The binder covered a largely hydrophobic surface of the nucleoid-associated protein COA43_06135 from Pseudomonadota, formed by an N-terminal helical stretch rich in methionine and a C-terminal tail rich in leucine and proline. The binder, a 70-residue miniprotein, laid its β-strands against the helix and reached the tail with nearby strand and loop residues. All structures here were computed, so every effect on binding is a prediction rather than a measurement.

Target sequence: MKDIMGLMKQAKTMQEKMEHAKAQVADLVAEGNSGGGLVRLTISGEGHMQSLKIDPVLVDKDEIEILEDLVIAAFHDAKVKMDQKQQETMKSAMGDLQLPPGLDMPF

Starting binder sequence: SAQRLRSVLANPRRGRGALIFELRPKSGYSRYAAFPMRREGDEMVFAALPRVFETLSEAERFARRYLEAN

Here is the predicted structure of the unmutated complex.
């Protein structure tokens, strides 16, 4: 009986840590850029674009595809950085658990 | 993505336990993480790295082998 109670206690603690980590992830922001910084944008941990800045040098009606490609590239850069931030946040939020060293959380 | 506790397994005679969580991504199939546990004093602590499986049955089989291993 004590073992079952101990297991349930650890399960509850882990669930609470996971929910807290999920909430922290939702508040993250990552900036991506392309063209050496000519396009910069931010996305949230929920995946929403929050800002987009385009250097005026890119404003050219005859070269719209270049601008479009750079915006897409900036988003991909932001997404890579966001994935890294999410992983780091999850590891940090789980660090209070009594886990073996080197454990990666499976989510 | 959601995490749900699916199984709590114990072998009090050996002081071992296991927790199995379902990990449900926004898209794709659920995965199942089995966490080996052991008794240390009056508490249950994590005993080893978790193992991730594609099905609940596989996770439970792993956990039961851990509970009963010598």
């Amino acid at each position: 009986m004590k073992d079952i109670m101990g297991l349930m206690k650890q399960a509850k603690t882990m669930q609470e840590k996971m929910e807290h980590a999920k909430a922290q992830v939702a508040d993250l922001v990552a900036e991506g850029n392309s063209g050496g910084g000519l396009v910069r944008l931010t996305i949230s941990g929920e995946g929403h674009m929050q800002s987009l800045k385009i250097d005026p040098v890119l404003v050219d009606k005859d070269e719209i595809e270049i601008l479009e490609d750079l915006v897409i590239a900036a988003f991909h850069d932001a997404k890579v950085k966001m994935d890294q931030k999410q992983q780091e946040t999850m590891k940090s939020a789980m660090g209070d658990l009594q886990l073996p060293p080197g454990l990666d959380m499976p989510f | 993505s959601a995490q749900r506790l699916r199984s709590v397994l114990a072998n009090p005679r050996r002081g071992r336990g296991a927790l199995i969580f379902e990990l449900r991504p926004k898209s794709g199939y659920s995965r199942y993480a089995a966490f080996p546990m052991r008794r240390e004093g009056d508490e249950m602590v994590f005993a080893a790295l978790p193992r991730v499986f594609e099905t609940l049955s596989e996770a439970e089989r792993f956990a039961r082998r851990y509970l009963e291993a010598n």

Each variant was made by substituting residues in the best binder so far, called the current lead, and was compared with it.

## Variant 1: position 21

Phenylalanine 21, on the binder's second strand, was changed to serine. Its ring had rested against Ala11, Met14 and Gln15 of the target helix.

The substitution was predicted to diminish binding sharply, and the starting design remained the current lead. The complex could not be modeled reliably. A small polar serine probably left bare the helical surface that the ring had covered.

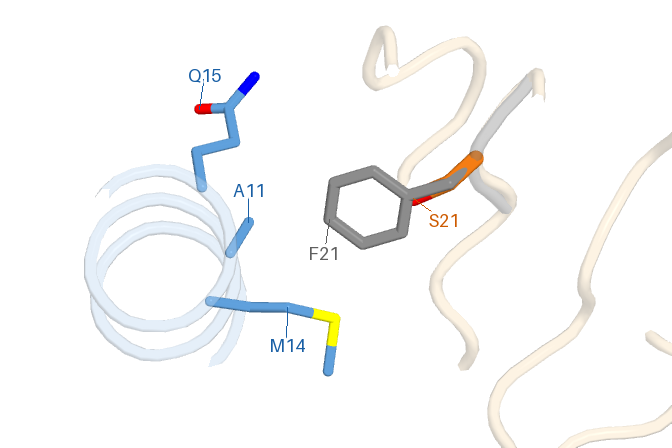
Phenylalanine 21 (gray) to serine (orange), overlaid on the earlier complex, with target Ala11, Met14 and Gln15 in blue. The close-ups each come from a single predicted structure, whose polar contacts are dashed; the description keeps to bonds found in a majority of the models.

## Variant 2: positions 5, 21 and 46

This variant combined leucine 5 to isoleucine, phenylalanine 21 to valine and phenylalanine 46 to aspartate. Leu5, on the first strand, had touched target Met8 and Ala11, and Phe21 had covered the adjoining patch. Phe46, on the fourth strand, had bridged target Met14 and Leu99.

Together they were predicted to diminish binding greatly, and none was kept. No dependable arrangement emerged. Losing aromatic surface and placing a charge beside hydrophobic residues could both have contributed.

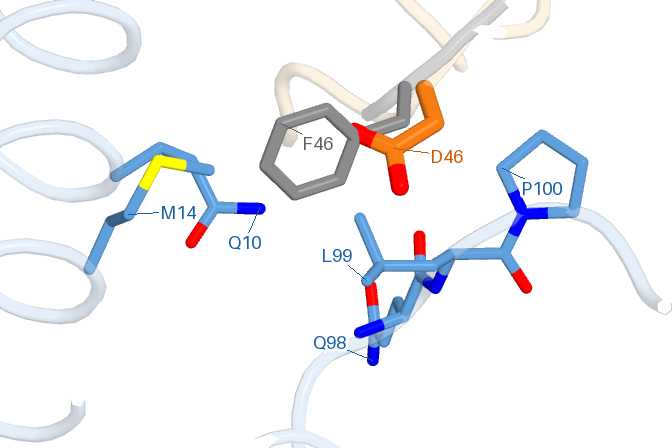
Phenylalanine 46 to aspartate, overlaid on the earlier complex, with target Gln10, Met14, Gln98, Leu99 and Pro100.

## Variant 3: position 50

In a binder loop, proline 50 was changed to alanine. The proline had made no consistent contact with the target.

Alanine was predicted to boost binding, and this variant became the current lead. Ala50 formed a backbone-to-backbone hydrogen bond with target Gln98 and lay against target Pro100. Proline lacks an amide hydrogen and restricts the chain, so replacing it may have let the loop pair with the target's tail.

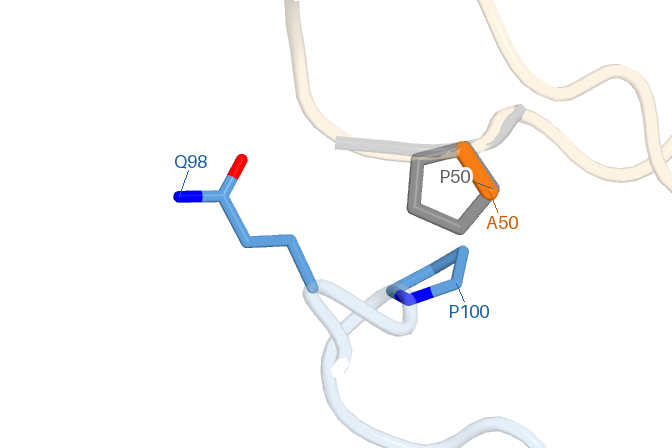
Proline 50 to alanine, with the old binder overlaid on the new complex, beside target Gln98 and Pro100.

## Variant 4: position 46

Phenylalanine 46 was changed to histidine. In the current lead, its ring had contacted target Met14 and Leu97.

This change was predicted to boost binding and was carried forward. His46 kept those neighbors and added target Gln98, although binder Ser1 lost a hydrogen bond to the backbone of target Phe107. A flat but polar ring plausibly suited a site bordered by both hydrophobic side chains and glutamine.

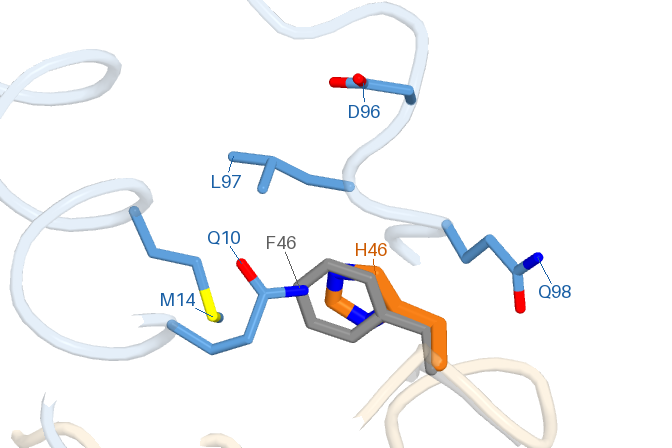
Phenylalanine 46 to histidine, with target Gln10, Met14, Asp96, Leu97 and Gln98.

## Variant 5: position 44

On the fourth strand, methionine 44 was changed to tyrosine. It had lain along target Asp3, Gly6 and Leu7, with its backbone hydrogen-bonded to target Gln10.

Predicted binding was about the same, so methionine stayed. Tyr44 preserved these contacts and added a hydrogen bond to target Asp3, which binder Pro12 now also touched. However, binder Val8 and Ala10 lost contact with target Met8 and Ile4, respectively, perhaps canceling the gain.

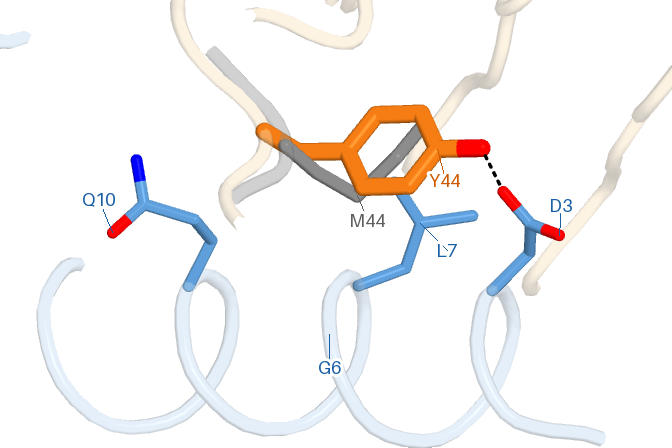
Methionine 44 to tyrosine, with target Asp3, Gly6, Leu7 and Gln10.

## Variant 6: position 48

Alanine 48, a loop residue that had only grazed target Gln98, was changed to leucine.

Binding was predicted to be essentially unchanged, and the current lead stood. Leucine made the same marginal contact, suggesting that extra hydrophobic bulk here found little target surface to cover.

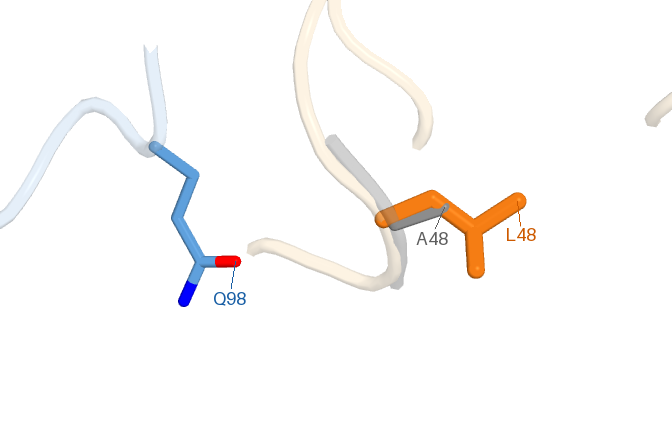
Alanine 48 to leucine, beside target Gln98.

## Variant 7: positions 26, 39 and 50

The substitutions were lysine 26 to valine, arginine 39 to glutamate and alanine 50 to leucine. Loop residue Lys26 had brushed target Glu46 and Phe107. Arg39, on the third strand, had formed a salt bridge with target Asp3, and Ala50 had paired with the backbone of target Gln98.

The set was predicted to diminish binding severely and was dropped. The binder could not be placed with confidence. Glutamate facing aspartate would turn attraction into repulsion, and leucine might have crowded the tail, but no substitution was tested separately.

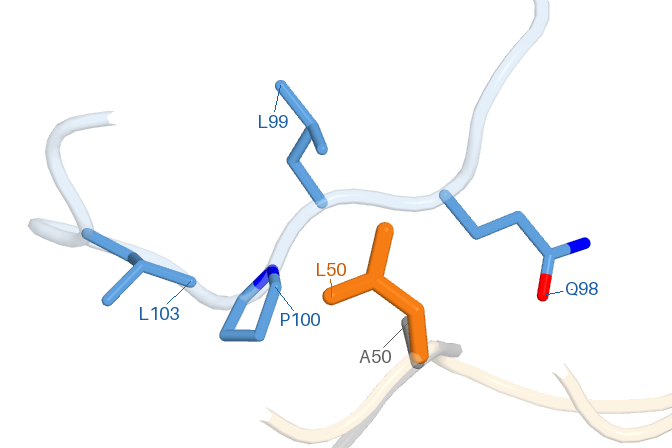
Alanine 50 to leucine, with target Gln98, Leu99, Pro100 and Leu103.

## Variant 8: positions 5, 12 and 21

Leucine 5 to phenylalanine came with proline 12 to lysine and phenylalanine 21 to tryptophan. Leu5 had touched target Met8 and Ala11, while loop residue Pro12 had skimmed target Asp3. Phe21 had contacted target Ala11, Met14, Gln15 and Met18.

These changes were predicted to diminish binding by a wide margin and were not retained. Phe5 and Lys12 kept their predecessors' neighbors, but Trp21 lost target Ala11, and binder Ser1 lost its hydrogen bond to target Lys22. The enlarged side chains at 5 and 21 may have competed for room over the helix.

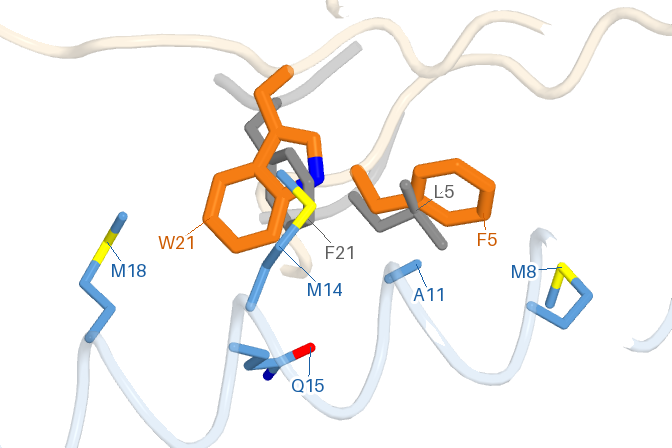
Phenylalanine 21 to tryptophan and leucine 5 to phenylalanine, with target Met8, Ala11, Met14, Gln15 and Met18.

## Variant 9: positions 1 and 17

Serine 1 was changed to methionine, and glycine 17 to serine. Terminal Ser1 had touched target Phe107 and hydrogen-bonded through its backbone to target Lys22. Gly17, on the second strand, had scarcely reached target Leu7.

The pair was predicted to diminish binding strongly, leaving the current lead in place. No trustworthy model of the complex resulted. Position 17 may have needed glycine's small size or backbone freedom, though an effect of methionine could not be excluded.

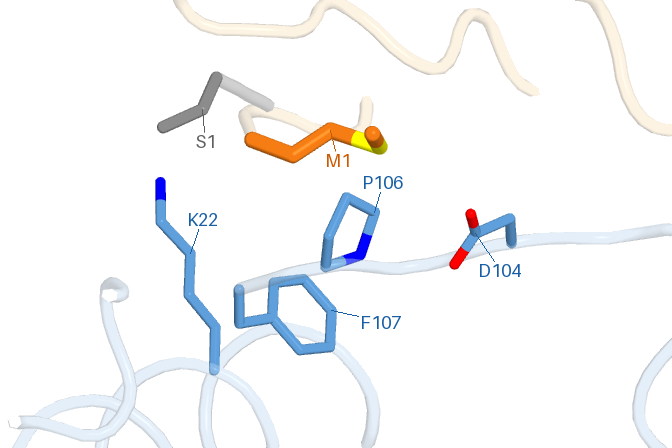
Serine 1 to methionine, with target Lys22, Asp104, Pro106 and Phe107.

## Variant 10: position 1

Serine 1, with its contacts to target Lys22 and Phe107, was changed to tryptophan.

The substitution was predicted to leave binding much as it was, so serine remained. Trp1 kept the backbone hydrogen bond and spread over target Met18, Lys22, Met90, Pro106 and Phe107. The contacts did not explain why this broader coverage brought no benefit.

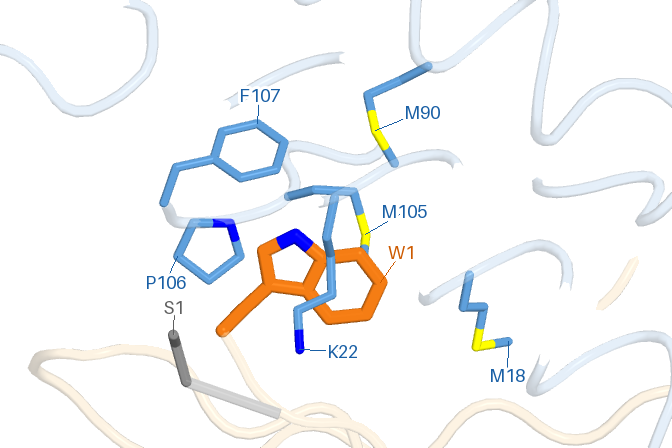
Serine 1 to tryptophan, with target Met18, Lys22, Met90, Met105, Pro106 and Phe107.

## Variant 11: positions 9, 17 and 48

This variant joined leucine 9 to isoleucine, glycine 17 to asparagine and alanine 48 to asparagine. Leu9, on the first strand, and Gly17 had made glancing contact with target Leu7, as Ala48 had with target Gln98.

The combination was predicted to diminish binding drastically and was set aside. The modeled complex was too uncertain to interpret. Since these residues were peripheral, the cause may have lain in the binder's own fold. Loss of Gly17, shared with variant 9, was a suspect but was not isolated.

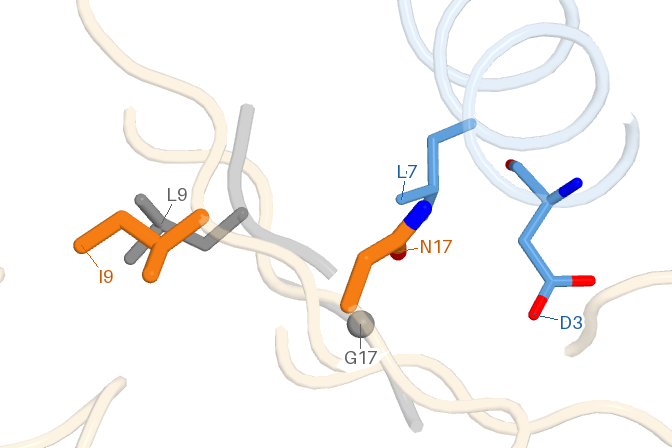
Glycine 17 to asparagine and leucine 9 to isoleucine, overlaid on the earlier complex, with target Asp3 and Leu7.

## Variant 12: positions 2, 3 and 48

Alanine 2 was changed to serine, glutamine 3 to phenylalanine and alanine 48 to serine. On the first strand, Ala2 had brushed target Pro106 and Gln3 had leaned on target Met18. Ala48 had just reached target Gln98.

Together these were predicted to boost binding, and all entered the current lead. Ser2 settled against target Pro106, and Phe3 covered target Met14, Gln15 and Met18. Ser48 stayed peripheral, while binder His46 lost target Leu97. An aromatic ring among methionines offered a plausible explanation, although the credit belonged to the set.

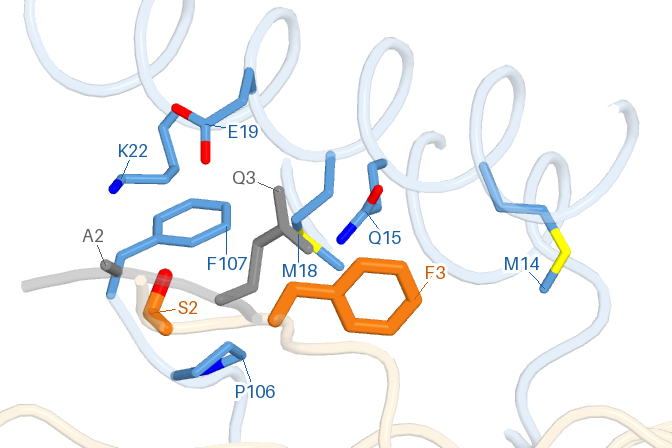
Glutamine 3 to phenylalanine and alanine 2 to serine, with target Met14, Gln15, Met18, Glu19, Lys22, Pro106 and Phe107.

## Variant 13: position 19

Leucine 19, on the second strand, was changed to methionine. It had nestled against target Leu7, Gln10 and Ala11.

Methionine was predicted to diminish binding, so leucine was retained. Met19 reached the same residues, but binder His46 exchanged target Met14 and Gln98 for Leu97. The branched, less flexible leucine may have seated the sheet better against the helix.

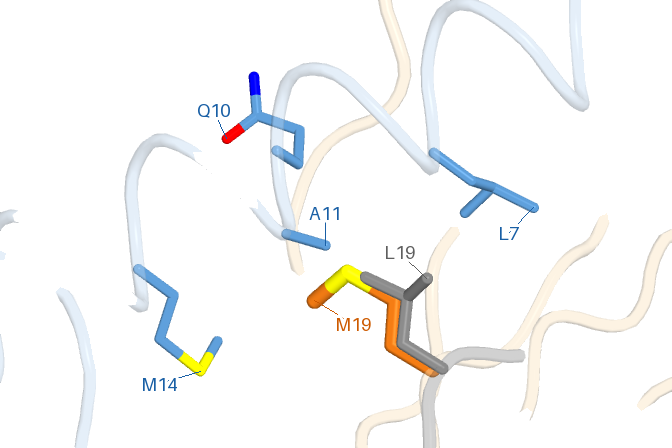
Leucine 19 to methionine, with target Leu7, Gln10, Ala11 and Met14.

## Variant 14: positions 1 and 35

Serine 1 to glycine was paired with phenylalanine 35 to tryptophan. In the current lead, Ser1 had only grazed target Glu19, while Phe35, on the third strand, had contacted target Met14 and Leu99.

Predicted to boost binding, this pair gave the next current lead. Gly1 regained the backbone hydrogen bond to target Lys22. Trp35 kept the old contacts, added target Met18 and hydrogen-bonded to the backbone of target Leu97. Binder Phe3 traded target Met14 for Glu19 and Phe107, binder Leu19 gained target Met14, and binder Leu5 lost target Met8. Tryptophan's larger ring and NH donor probably helped bridge helix and tail, but glycine may also have contributed.

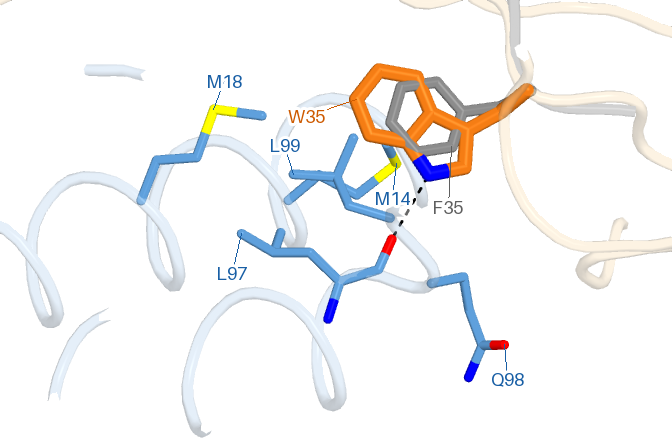
Phenylalanine 35 to tryptophan, with target Met14, Met18, Leu97, Gln98 and Leu99.

## Variant 15: position 1

Glycine 1, whose backbone had bonded to target Lys22, was changed to leucine.

This was predicted to diminish binding, and glycine stayed. Leu1 touched target Met18 and Phe107 but gave up the hydrogen bond. Among other shifts, binder Leu19 and Leu23 lost target Met14 and Met18, respectively. Because tryptophan had been tolerated here in an earlier lead, these losses seemed a likelier cause than bulk alone.

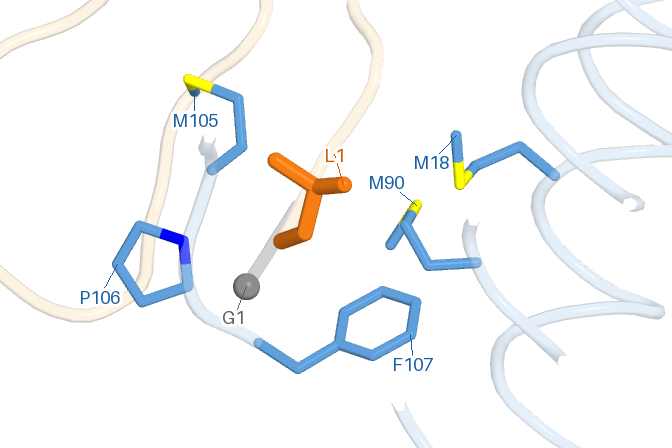
Glycine 1 to leucine, with target Met18, Met90, Met105, Pro106 and Phe107.

## Variant 16: position 46

Histidine 46, which had lain against target Met14 and Gln98, was changed to proline.

Proline was predicted to diminish binding and was not adopted. It retained only target Gln98, and nearby binder Met44 lost its backbone hydrogen bond to target Gln10. Proline fits β-strands poorly and probably distorted this one while removing its flat ring.

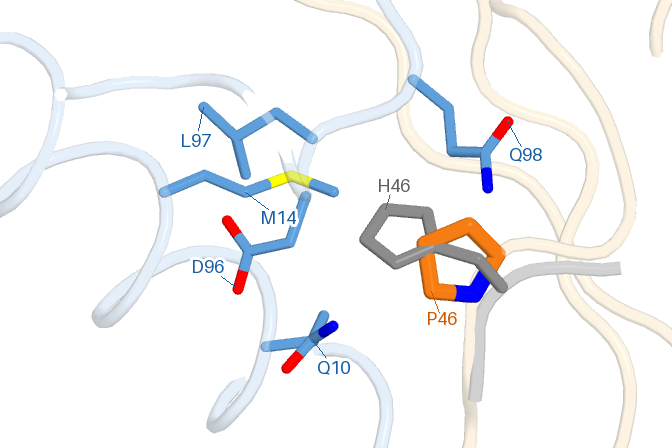
Histidine 46 to proline, with target Gln10, Met14, Asp96, Leu97 and Gln98.

## What the predictions favored

Variant 14 was the best design overall, with a confidently modeled interface and far better predicted binding than the start. It carried serine 1 to glycine, alanine 2 to serine, glutamine 3 to phenylalanine, phenylalanine 35 to tryptophan, phenylalanine 46 to histidine, alanine 48 to serine and proline 50 to alanine.

Final binder sequence: GSFRLRSVLANPRRGRGALIFELRPKSGYSRYAAWPMRREGDEMVHASLARVFETLSEAERFARRYLEAN

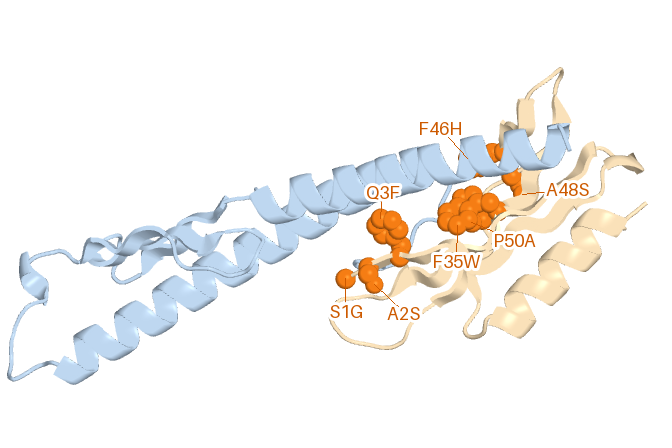
The final complex, with the target pale blue, the binder pale orange and side chains that differ from the start as orange spheres.

The predictions favored a closely fitted hydrophobic sheet against the target helix, centered on binder Leu19 and Phe21 and flanked by Leu5, Val8, Met37 and Met44. Aromatic rings at binder positions 3 and 35, each introduced alongside other substitutions, spanned helix and tail, as did the polar ring of His46. Around this core, the favored design had a positive Arg39 opposite target Asp3, and backbone hydrogen bonds from Gly1, Met44 and Ala50 to target Lys22, Gln10 and Gln98, respectively.

In the binder, the predictions argued against a small polar residue at 21, methionine at 19, leucine at 1 and proline at 46 or 50. Combined substitutions also cautioned, less firmly, against valine or tryptophan at 21, negative charge at 39 or 46, and replacing Gly17. Extra bulk at 1, 44 or 48 brought no predicted gain, even where it added contacts.